# A nanobody against an MmcQ/YjbR family protein

## The starting complex

The starting design was a nanobody (VHH) of 112 residues, modelled against a largely helical surface of an MmcQ/YjbR family DNA-binding protein from Rhizobiaceae.

Target sequence: MRTEDLEKRALGLPGAVESAHFGKRDFRVGNRIFMSLPEAGRAVVKFTPDQQKLFLETEPGVCAAVPGGWGLKGWTSVYFADADEDIIGHVMDTAWRNVAPKTLIKTTAGD

Starting nanobody: EVQLVESGGGLVQAGGSLRLSCVASGITLRRYFEAWYRQPPGNERDWVATIYRDRTIYADSVKGRFTVSRDNAKNTLYLQMNSLEPEDTATYYCWDLRDNIWGQGTLVTVSS

Structure prediction before any mutation:
């Protein structure tokens, strides 16, 4: 999956916009970050610790905990280049739903 | 409103079997991650099993004894528990990863 494909998918989510923090690109809904791009080939999303654990068990070649205390809080690296696009979509949907306003979440009820 | 409701818990002797159900309303159980967790009395909630599409994954402690499945027509997640041991005594919860929604739980007690 190319970076451009990841970007298009992120911006296709309801209310999603691109922004930045500390010189790193991020993607937001309701001004809350659901995904960031700190470097080429690696995105970062915030999961709950339970969500992170399950993705680490099921997709260990795609998902890894961010080192240190941030990883313990659920911050998760996503290596998207060679990942299944369906898995990346699921990861992104989950991250977006963690921070999106309830009204926007309702617009995805038919997925 | 989105709800997950577990049922099928109860008292069973060691070596016995139970089948738990988790009925979803307000969401559709399809291709997304759904899981069973359990909380033994006085302990933390532990992961038991996960289903994702046609993949199933189990904690080592339950492999070969427990089977997770899903019936999309009934919007229901199942956990078949065989060869039950007293250490399986816990409140069992279903969980939908995408929406981060937990059920209320169903108690399973395994007596020796």
């Amino acid at each position: 999956m190319r970076t451009e494909d990841l970007e298009k998918r992120a911006l296709g989510l309801p209310g999603a916009v691109e922004s930045a923090h500390f010189g790193k690109r991020d993607f937001r809904v309701g001004n809350r970050i659901f995904m960031s791009l700190p470097e080429a080939g690696r995105a970062v999303v915030k999961f709950t610790p339970d969500q992170q654990k399950l993705f680490l068990e099921t997709e260990p070649g795609v998902c890894a905990a961010v080192p240190g205390g941030w990883g313990l809080k659920g911050w998760t690296s996503v290596y998207f280049a060679d990942a299944d696009e369906d898995i990346i979509g699921h990861v992104m949907d989950t991250a977006w739903r963690n921070v999106a306003p309830k009204t926007l979440i309702k617009t995805t009820a038919g997925d | 409103e989105v709800q997950l409701v577990e049922s099928g818990g109860g008292l069973v002797q060691a070596g016995g079997s139970l089948r738990l159900s988790c009925v979803a309303s307000g969401i559709t159980l399809r291709r997304y991650f759904e899981a069973w967790y359990r909380q033994p009395p006085g302990n933390e909630r532990d992961w038991v099993a996960t289903i994702y599409r046609d993949r199933t994954i189990y904690a080592d402690s339950v492999k070969g004894r427990f089977t997770v499945s899903r019936d999309n027509a009934k919007n229901t997640l199942y956990l078949q528990m065989n060869s039950l041991e007293p250490e399986d005594t816990a409140t069992y919860y279903c969980w939908d990863l995408r929406d981060n929604i937990w059920g209320q739980g169903t108690l399973v007690t395994v007596s020796s």

Residues are numbered sequentially along each chain, rather than by an antibody scheme. All structures and changes in binding described here were computed, not measured.

The nanobody's F33, W95 and L97 covered a patch centred on target L54 and F55, while its Y32 lay against target H90. Charged pairs ringed this patch: the binder's R53, R55 and D99 formed salt bridges with the target's D86, E59 and R97, respectively. Each variant was built on the best design so far, the current lead, and compared with it.

## The CDR loops against the target helices

The first variant combined R31→K, I57→V and R98→F. In the binder, R31 had no lasting contact, I57 rested on target T58, and R98 lay against the similarly charged target R97. The combination was predicted to destabilize the complex. No reliable binding geometry emerged, so the contacts offered no explanation, and the starting design remained the lead.

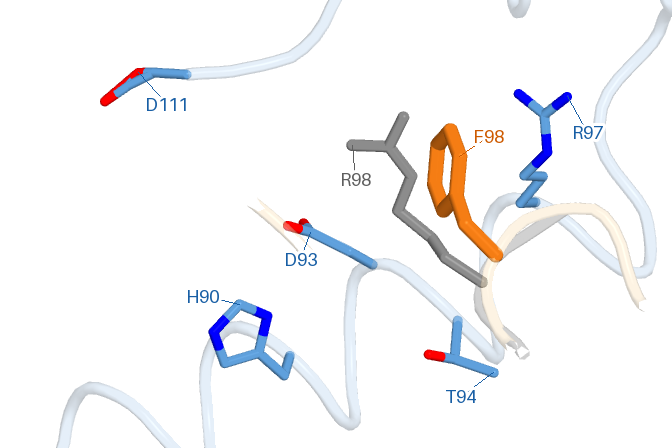
R98→F near target H90, D93 and R97, with the old side chain gray, the new one orange and target residues blue. Only one of the repeated predictions is pictured each time, with dashes for its possible hydrogen bonds; only those that persist from model to model count as bonds in the text.

Next came F33→L in CDR1 and R55→K in CDR2. The phenylalanine had touched target L54, F55, T58 and H90, while the arginine bonded to the backbone of target T58 and paired with target E59. Together they were predicted to stabilize the complex, and both were carried forward. The leucine retained only target L54 and the lysine found no persistent partner, so the contacts did not account for the gain.

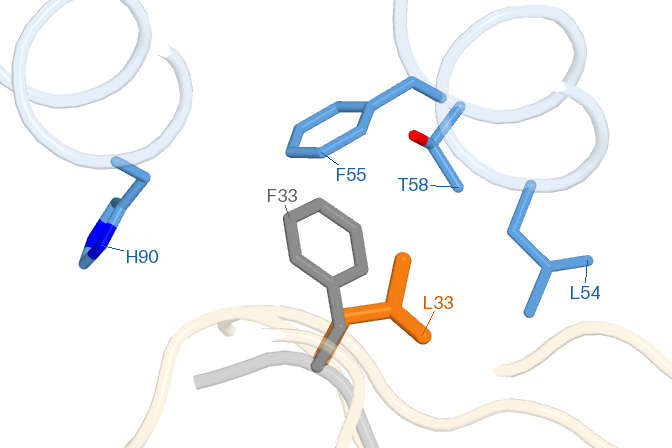
F33→L beside target L54, F55, T58 and H90.

L33→F, T50→Q and R98→Y were then tested together. The leucine rested on target L54, which the threonine only grazed; in this model, the arginine lay near target R97 and paired with target D93 and D111. The prediction was a strongly destabilized complex. The variant could not be placed with confidence, leaving the cause unresolved, and it was dropped.

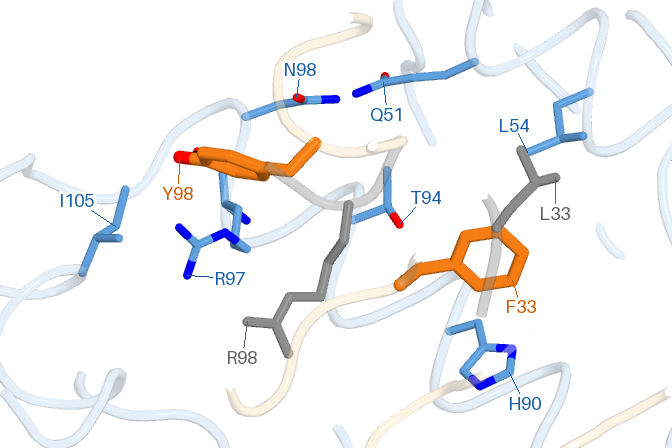
R98→Y and L33→F with target L54, H90, T94 and R97.

T50→I altered only the CDR2 threonine at the edge of target L54. This substitution was predicted to stabilize the complex and joined the current lead. The isoleucine settled against that leucine, probably burying it better than a small polar side chain could. Elsewhere, binder D46 paired with target K53, binder W47 met target E57, and binder Y52 hydrogen-bonded to target E59.

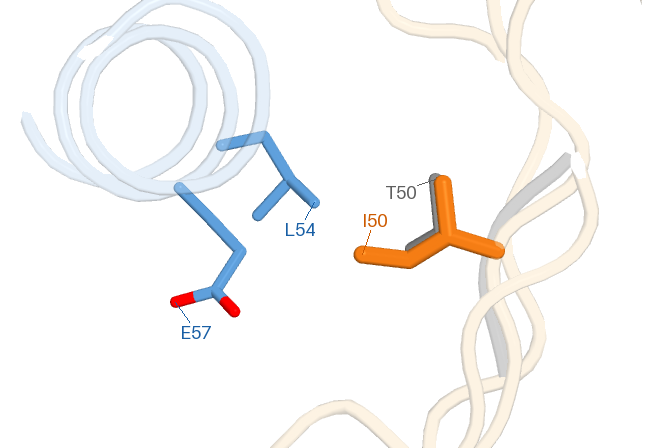
T50→I next to target L54 and E57.

## CDR3 and the surface around target R97

R98→Y, on its own, replaced the CDR3 arginine lying against target R97. A large destabilization was predicted, and the arginine stayed. The tyrosine touched target D93 and R97 and hydrogen-bonded to the former, while binder R53 lost contact with target I87. Removing a like-charge pairing was evidently not enough; a rigid aromatic ring may suit this charged surface poorly.

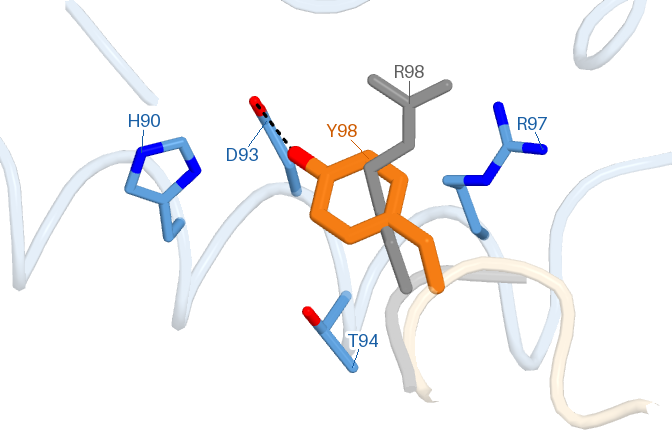
R98→Y among target H90, D93, T94 and R97.

Another variant joined R98→Y to R53→K and L97→A. Besides the arginine facing target R97, this replaced binder R53, which paired with target D84 and D86 and touched I87, and binder L97, which contacted target Q51, F55 and T94. The set was predicted to destabilize the complex and was discarded. The lysine kept only target D86, the alanine kept only a backbone hydrogen bond to target Q51, and the tyrosine again met target D93 and R97. Lost packing may have contributed, though no substitution could be singled out.

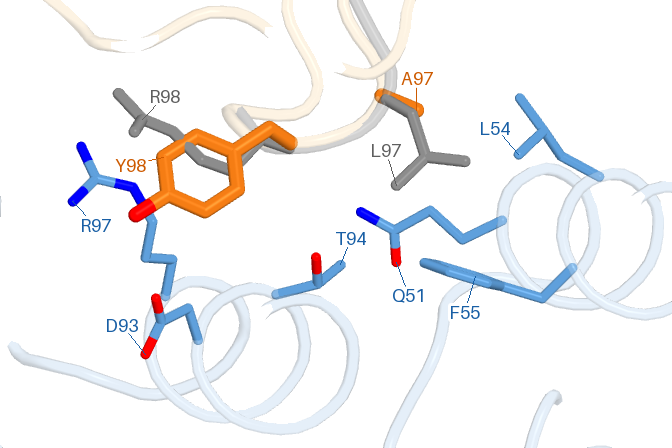
R98→Y and L97→A with target Q51, F55, D93, T94 and R97.

Y32→V, R98→F and D99→Y changed the tyrosine touching target F55 and H90, along with the arginine and aspartate flanking target R97. In the prediction, they destabilized the complex severely, so the lead stood. The valine reached only target H90, and both new rings lay against target R97. Giving up the aspartate's salt bridge and part of the CDR1 contact was a plausible cost.

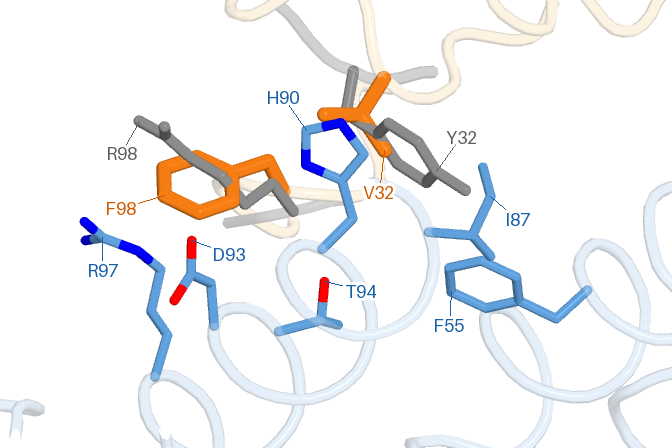
R98→F and Y32→V near target F55, H90, D93 and R97.

I27→W, L97→N and D99→M followed. The isoleucine had no regular partner, the leucine lay against target Q51, F55 and T94, and the aspartate paired with target R97. This variant was predicted to destabilize the complex greatly and was set aside. The asparagine hydrogen-bonded to target Q51 and T94, while the methionine touched target A109 and the tryptophan brushed it. These contacts apparently could not replace nonpolar packing and a salt bridge.

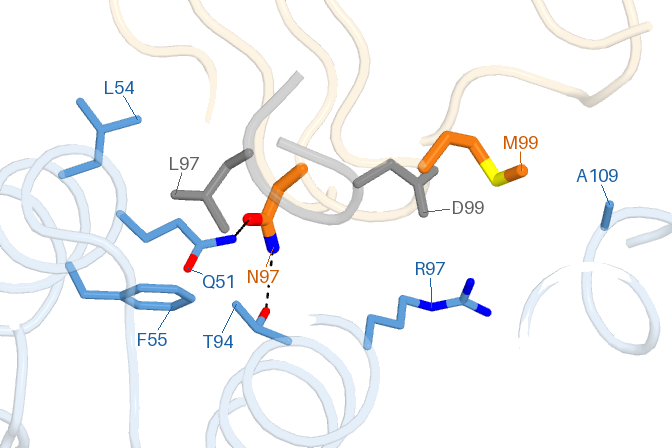
L97→N and D99→M with target Q51, F55, T94, R97 and A109.

## The flanks near target E59 and H90

Y52→D replaced a CDR2 tyrosine that lay along target T58 and E59 and hydrogen-bonded to the latter. The complex was predicted to be strongly destabilized, and the tyrosine was retained. The aspartate put a negative charge beside target E59. Repulsion and the loss of the ring probably outweighed a new salt bridge from binder R53 to that glutamate.

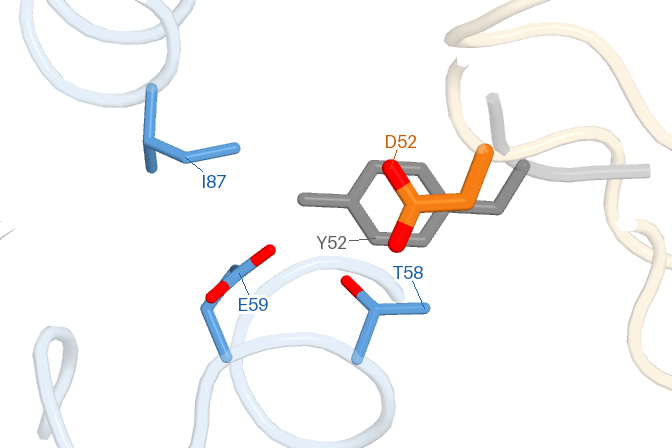
Y52→D beside target T58, E59 and I87.

Y32→A was paired with N100→F. The tyrosine had contacted target F55 and H90, whereas the asparagine only skimmed target T48 and Q51. Marked destabilization was predicted for the pair, and neither was kept. With no dependable model of the complex, the loss of one ring could not be separated from the addition of another.

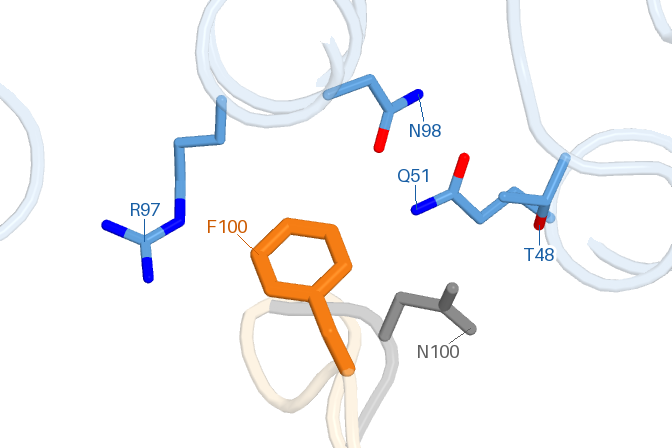
N100→F near target T48, Q51 and R97.

L33→S, R53→P and L97→G touched every CDR. The leucines had covered target L54 and target Q51, F55 and T94, respectively, and the arginine had paired with target D84 and D86. The variant was predicted to destabilize the complex and went no further. The serine still met target L54 and hydrogen-bonded to target H90, but the proline had no stable partner and the glycine kept only its backbone bond to target Q51. The interface probably lost too much packing and charge pairing.

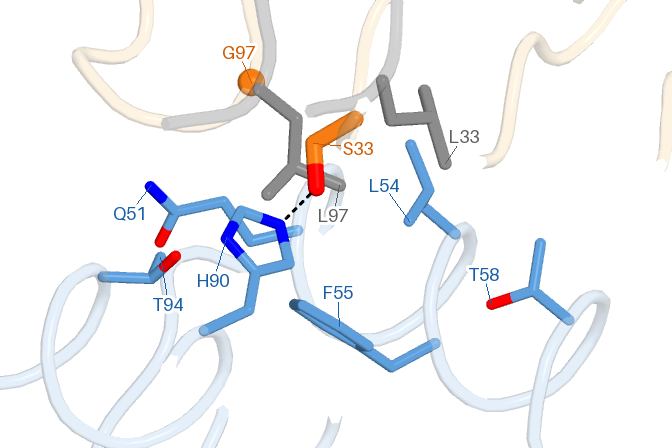
L97→G and L33→S with target Q51, L54, F55, H90 and T94.

R30→D and R98→G exchanged an arginine brushing target D111 and another lying against target R97. These were predicted to destabilize the complex substantially, leaving the lead unchanged. The aspartate made no consistent contact, and the glycine only grazed target Q51, T94 and R97. The glycine may have left a gap or loosened CDR3, although its effect was not isolated.

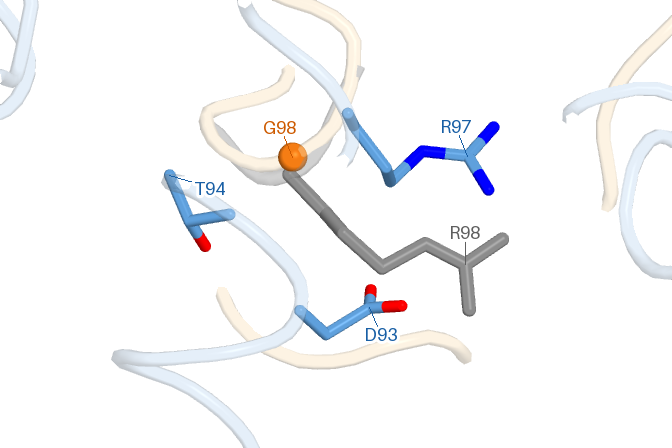
R98→G opposite target D93, T94 and R97.

## The face around target L54

L33→Y replaced the CDR1 leucine whose only partner was target L54. It was predicted to stabilize the complex, giving a new lead. The tyrosine spanned target L54, F55, T58, E59 and H90 and hydrogen-bonded to E59, which binder Y52 released. Its ring covered much the same surface as the original phenylalanine, so the advantage may have come from combining that coverage with a hydroxyl able to reach the glutamate.

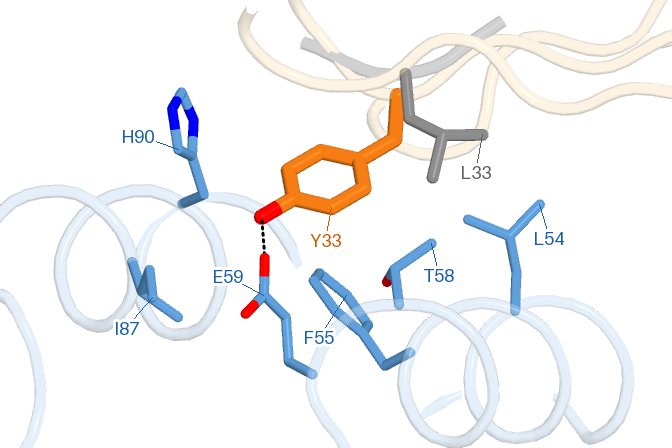
L33→Y among target L54, F55, T58, E59 and H90.

I50→Y, R98→E and D99→H came together. The isoleucine rested on target L54, the arginine paired with target D93 while lying near target R97, and the aspartate paired with target R97. Stabilization of the complex was predicted, and all three entered the current lead.

The tyrosine extended across target K53, L54 and E57, and the histidine lay against target R97. The glutamate touched target T94 and hydrogen-bonded to target H90, though it sat near the similarly charged target D93. Binder framework residue Y37 also gained a hydrogen bond to target D50. Broader coverage and new hydrogen bonds may have outweighed the lost salt bridges, but the credit belonged to the set.

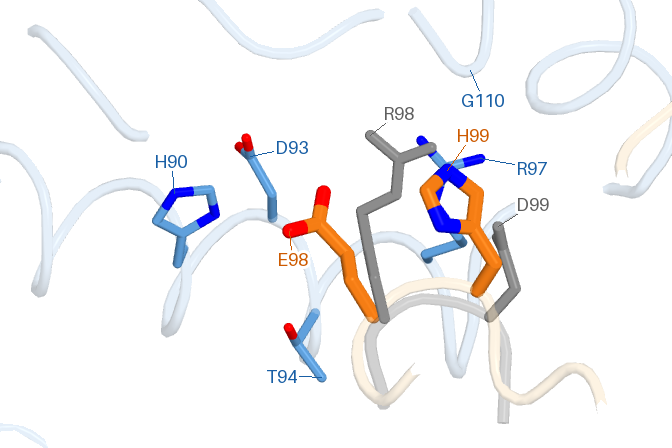
R98→E and D99→H with target H90, D93, T94 and R97.

A35→V enlarged a binder residue that only just reached target L54. The substitution was predicted to destabilize the complex sharply, and the alanine stayed. The valine made no closer contact, while binder Y33 lost its packing against target L54 and E59, and binder R31 lost its backbone bond to target H90. The branched side chain probably disturbed its neighbours, despite new polar contacts from the framework.

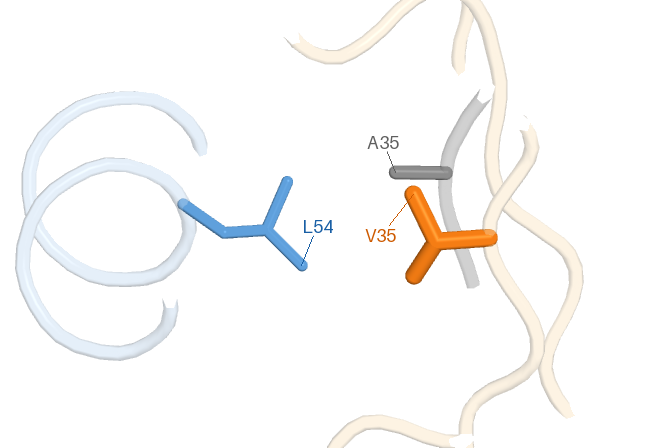
A35→V beside target L54.

## Contacts along the two target helices

Y32→E and L97→D replaced the tyrosine against target H90 and the leucine against target Q51, L54, F55 and T94. A much less stable complex was predicted, and the pair was rejected. No trustworthy arrangement was obtained, although the cost of burying a carboxylate at the leucine's site would be one reasonable explanation.

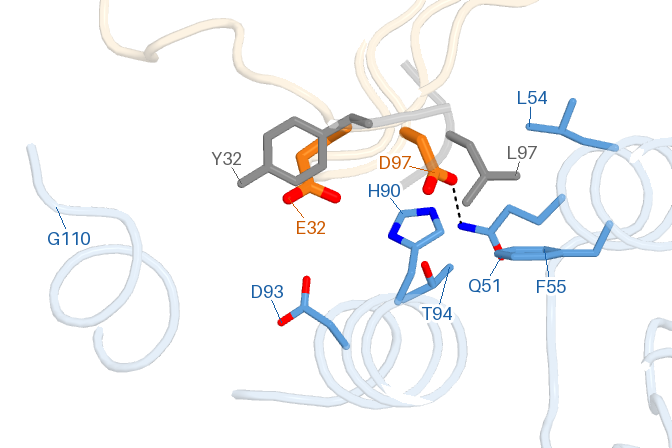
L97→D and Y32→E with target Q51, L54, F55, H90 and T94.

Y50→T, K55→R and E98→Y were also combined. The tyrosine covered target K53, L54 and E57; the lysine now engaged target T58 and E59; and the glutamate hydrogen-bonded to target H90. The result was a large predicted destabilization, so the lead held. The arginine preserved the lysine's polar contacts, but the threonine touched only target L54 and T58. The new tyrosine met target D93, T94 and R97 without bonding to H90, and binder Y37 left target D50. The smaller footprint and lost hydrogen bonds were likely contributors.

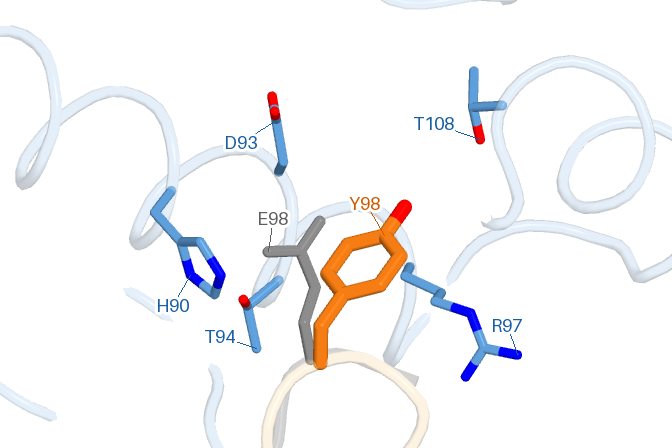
E98→Y among target H90, D93, T94 and R97.

R31→K, Y32→D and I57→D altered an arginine now paired with target D111, the tyrosine against target H90, and an isoleucine resting on target E57 and T58. They were predicted to destabilize the complex heavily and were not adopted. The lysine kept a backbone bond to target H90 but not the salt bridge. Binder D32 scarcely reached that histidine, and binder D57 lost contact. Short acidic side chains probably covered this already acidic surface poorly.

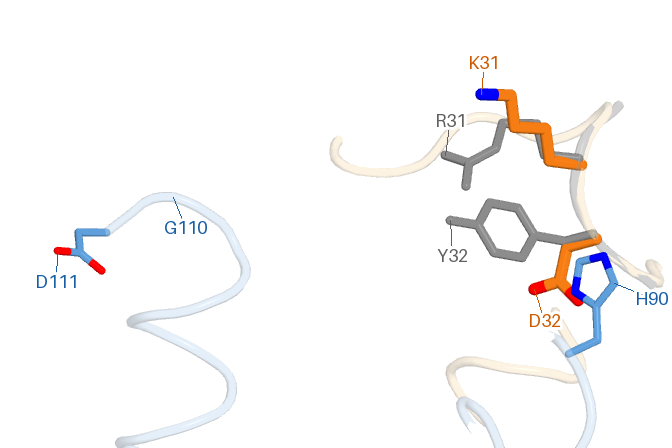
R31→K and Y32→D near target H90, G110 and D111.

Y52→N revisited the CDR2 tyrosine, which now lay against target H90 and hydrogen-bonded to it and to target D86. This was predicted to destabilize the complex, and the tyrosine remained. The asparagine bonded to target E59 instead, while binder K55 lost its salt bridge there. Since a neutral replacement also fell short, the tyrosine's size and reach probably mattered in addition to charge.

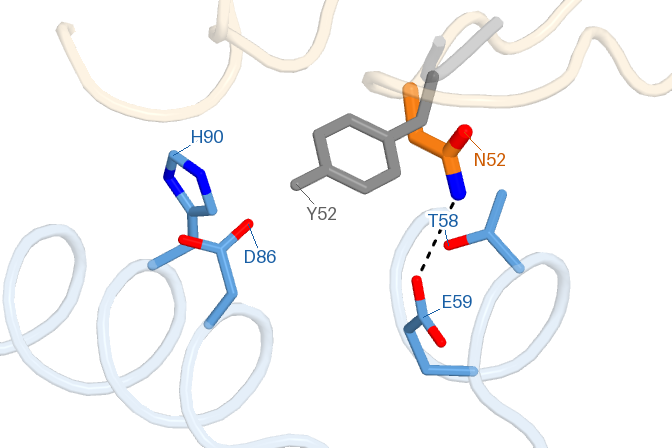
Y52→N with target T58, E59, D86 and H90.

## The final design

The best design carried F33→Y, T50→Y, R55→K, R98→E and D99→H relative to the start. It was predicted to form a far more stable complex, with a confidently modelled interface.

Final nanobody: EVQLVESGGGLVQAGGSLRLSCVASGITLRRYYEAWYRQPPGNERDWVAYIYRDKTIYADSVKGRFTVSRDNAKNTLYLQMNSLEPEDTATYYCWDLEHNIWGQGTLVTVSS

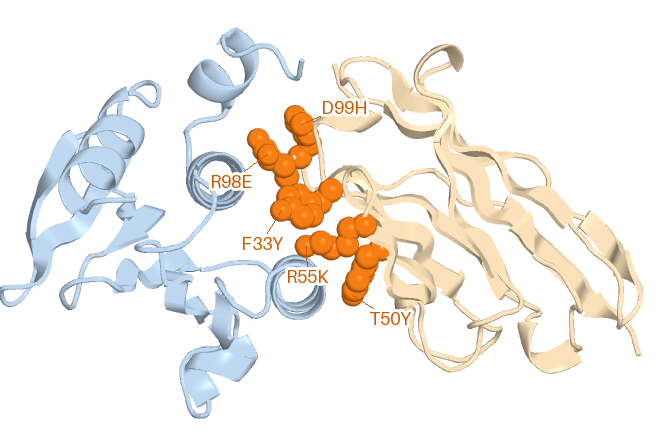
The final complex, with the target pale blue, the binder pale orange and side chains that differ from the start as orange spheres.

## What the target wants from a binder

The predictions favor broad coverage of target L54 and F55. Tyrosine at binder position 33 spans this patch and bonds to target E59, while a large, mostly nonpolar side chain at binder position 50 covers target L54 from alongside. Binder W95 and L97 complete the core. Every variant with a smaller or polar residue at 97 fared worse, though each carried other substitutions.

Around target H90, the predictions favor retaining binder Y32 and Y52. Basic residues at binder positions 31, 53 and 55 complement target D111, D86 and E59, respectively. Binder E98 and H99, favored as a set with Y50, meet target H90 and R97.

The modelled outcomes argue against valine in place of binder A35, short polar or acidic replacements for binder Y52, and aromatic rings at binder position 98. They also caution against trading close packing for a new hydrogen bond, which repeatedly appeared in variants predicted to bind less well.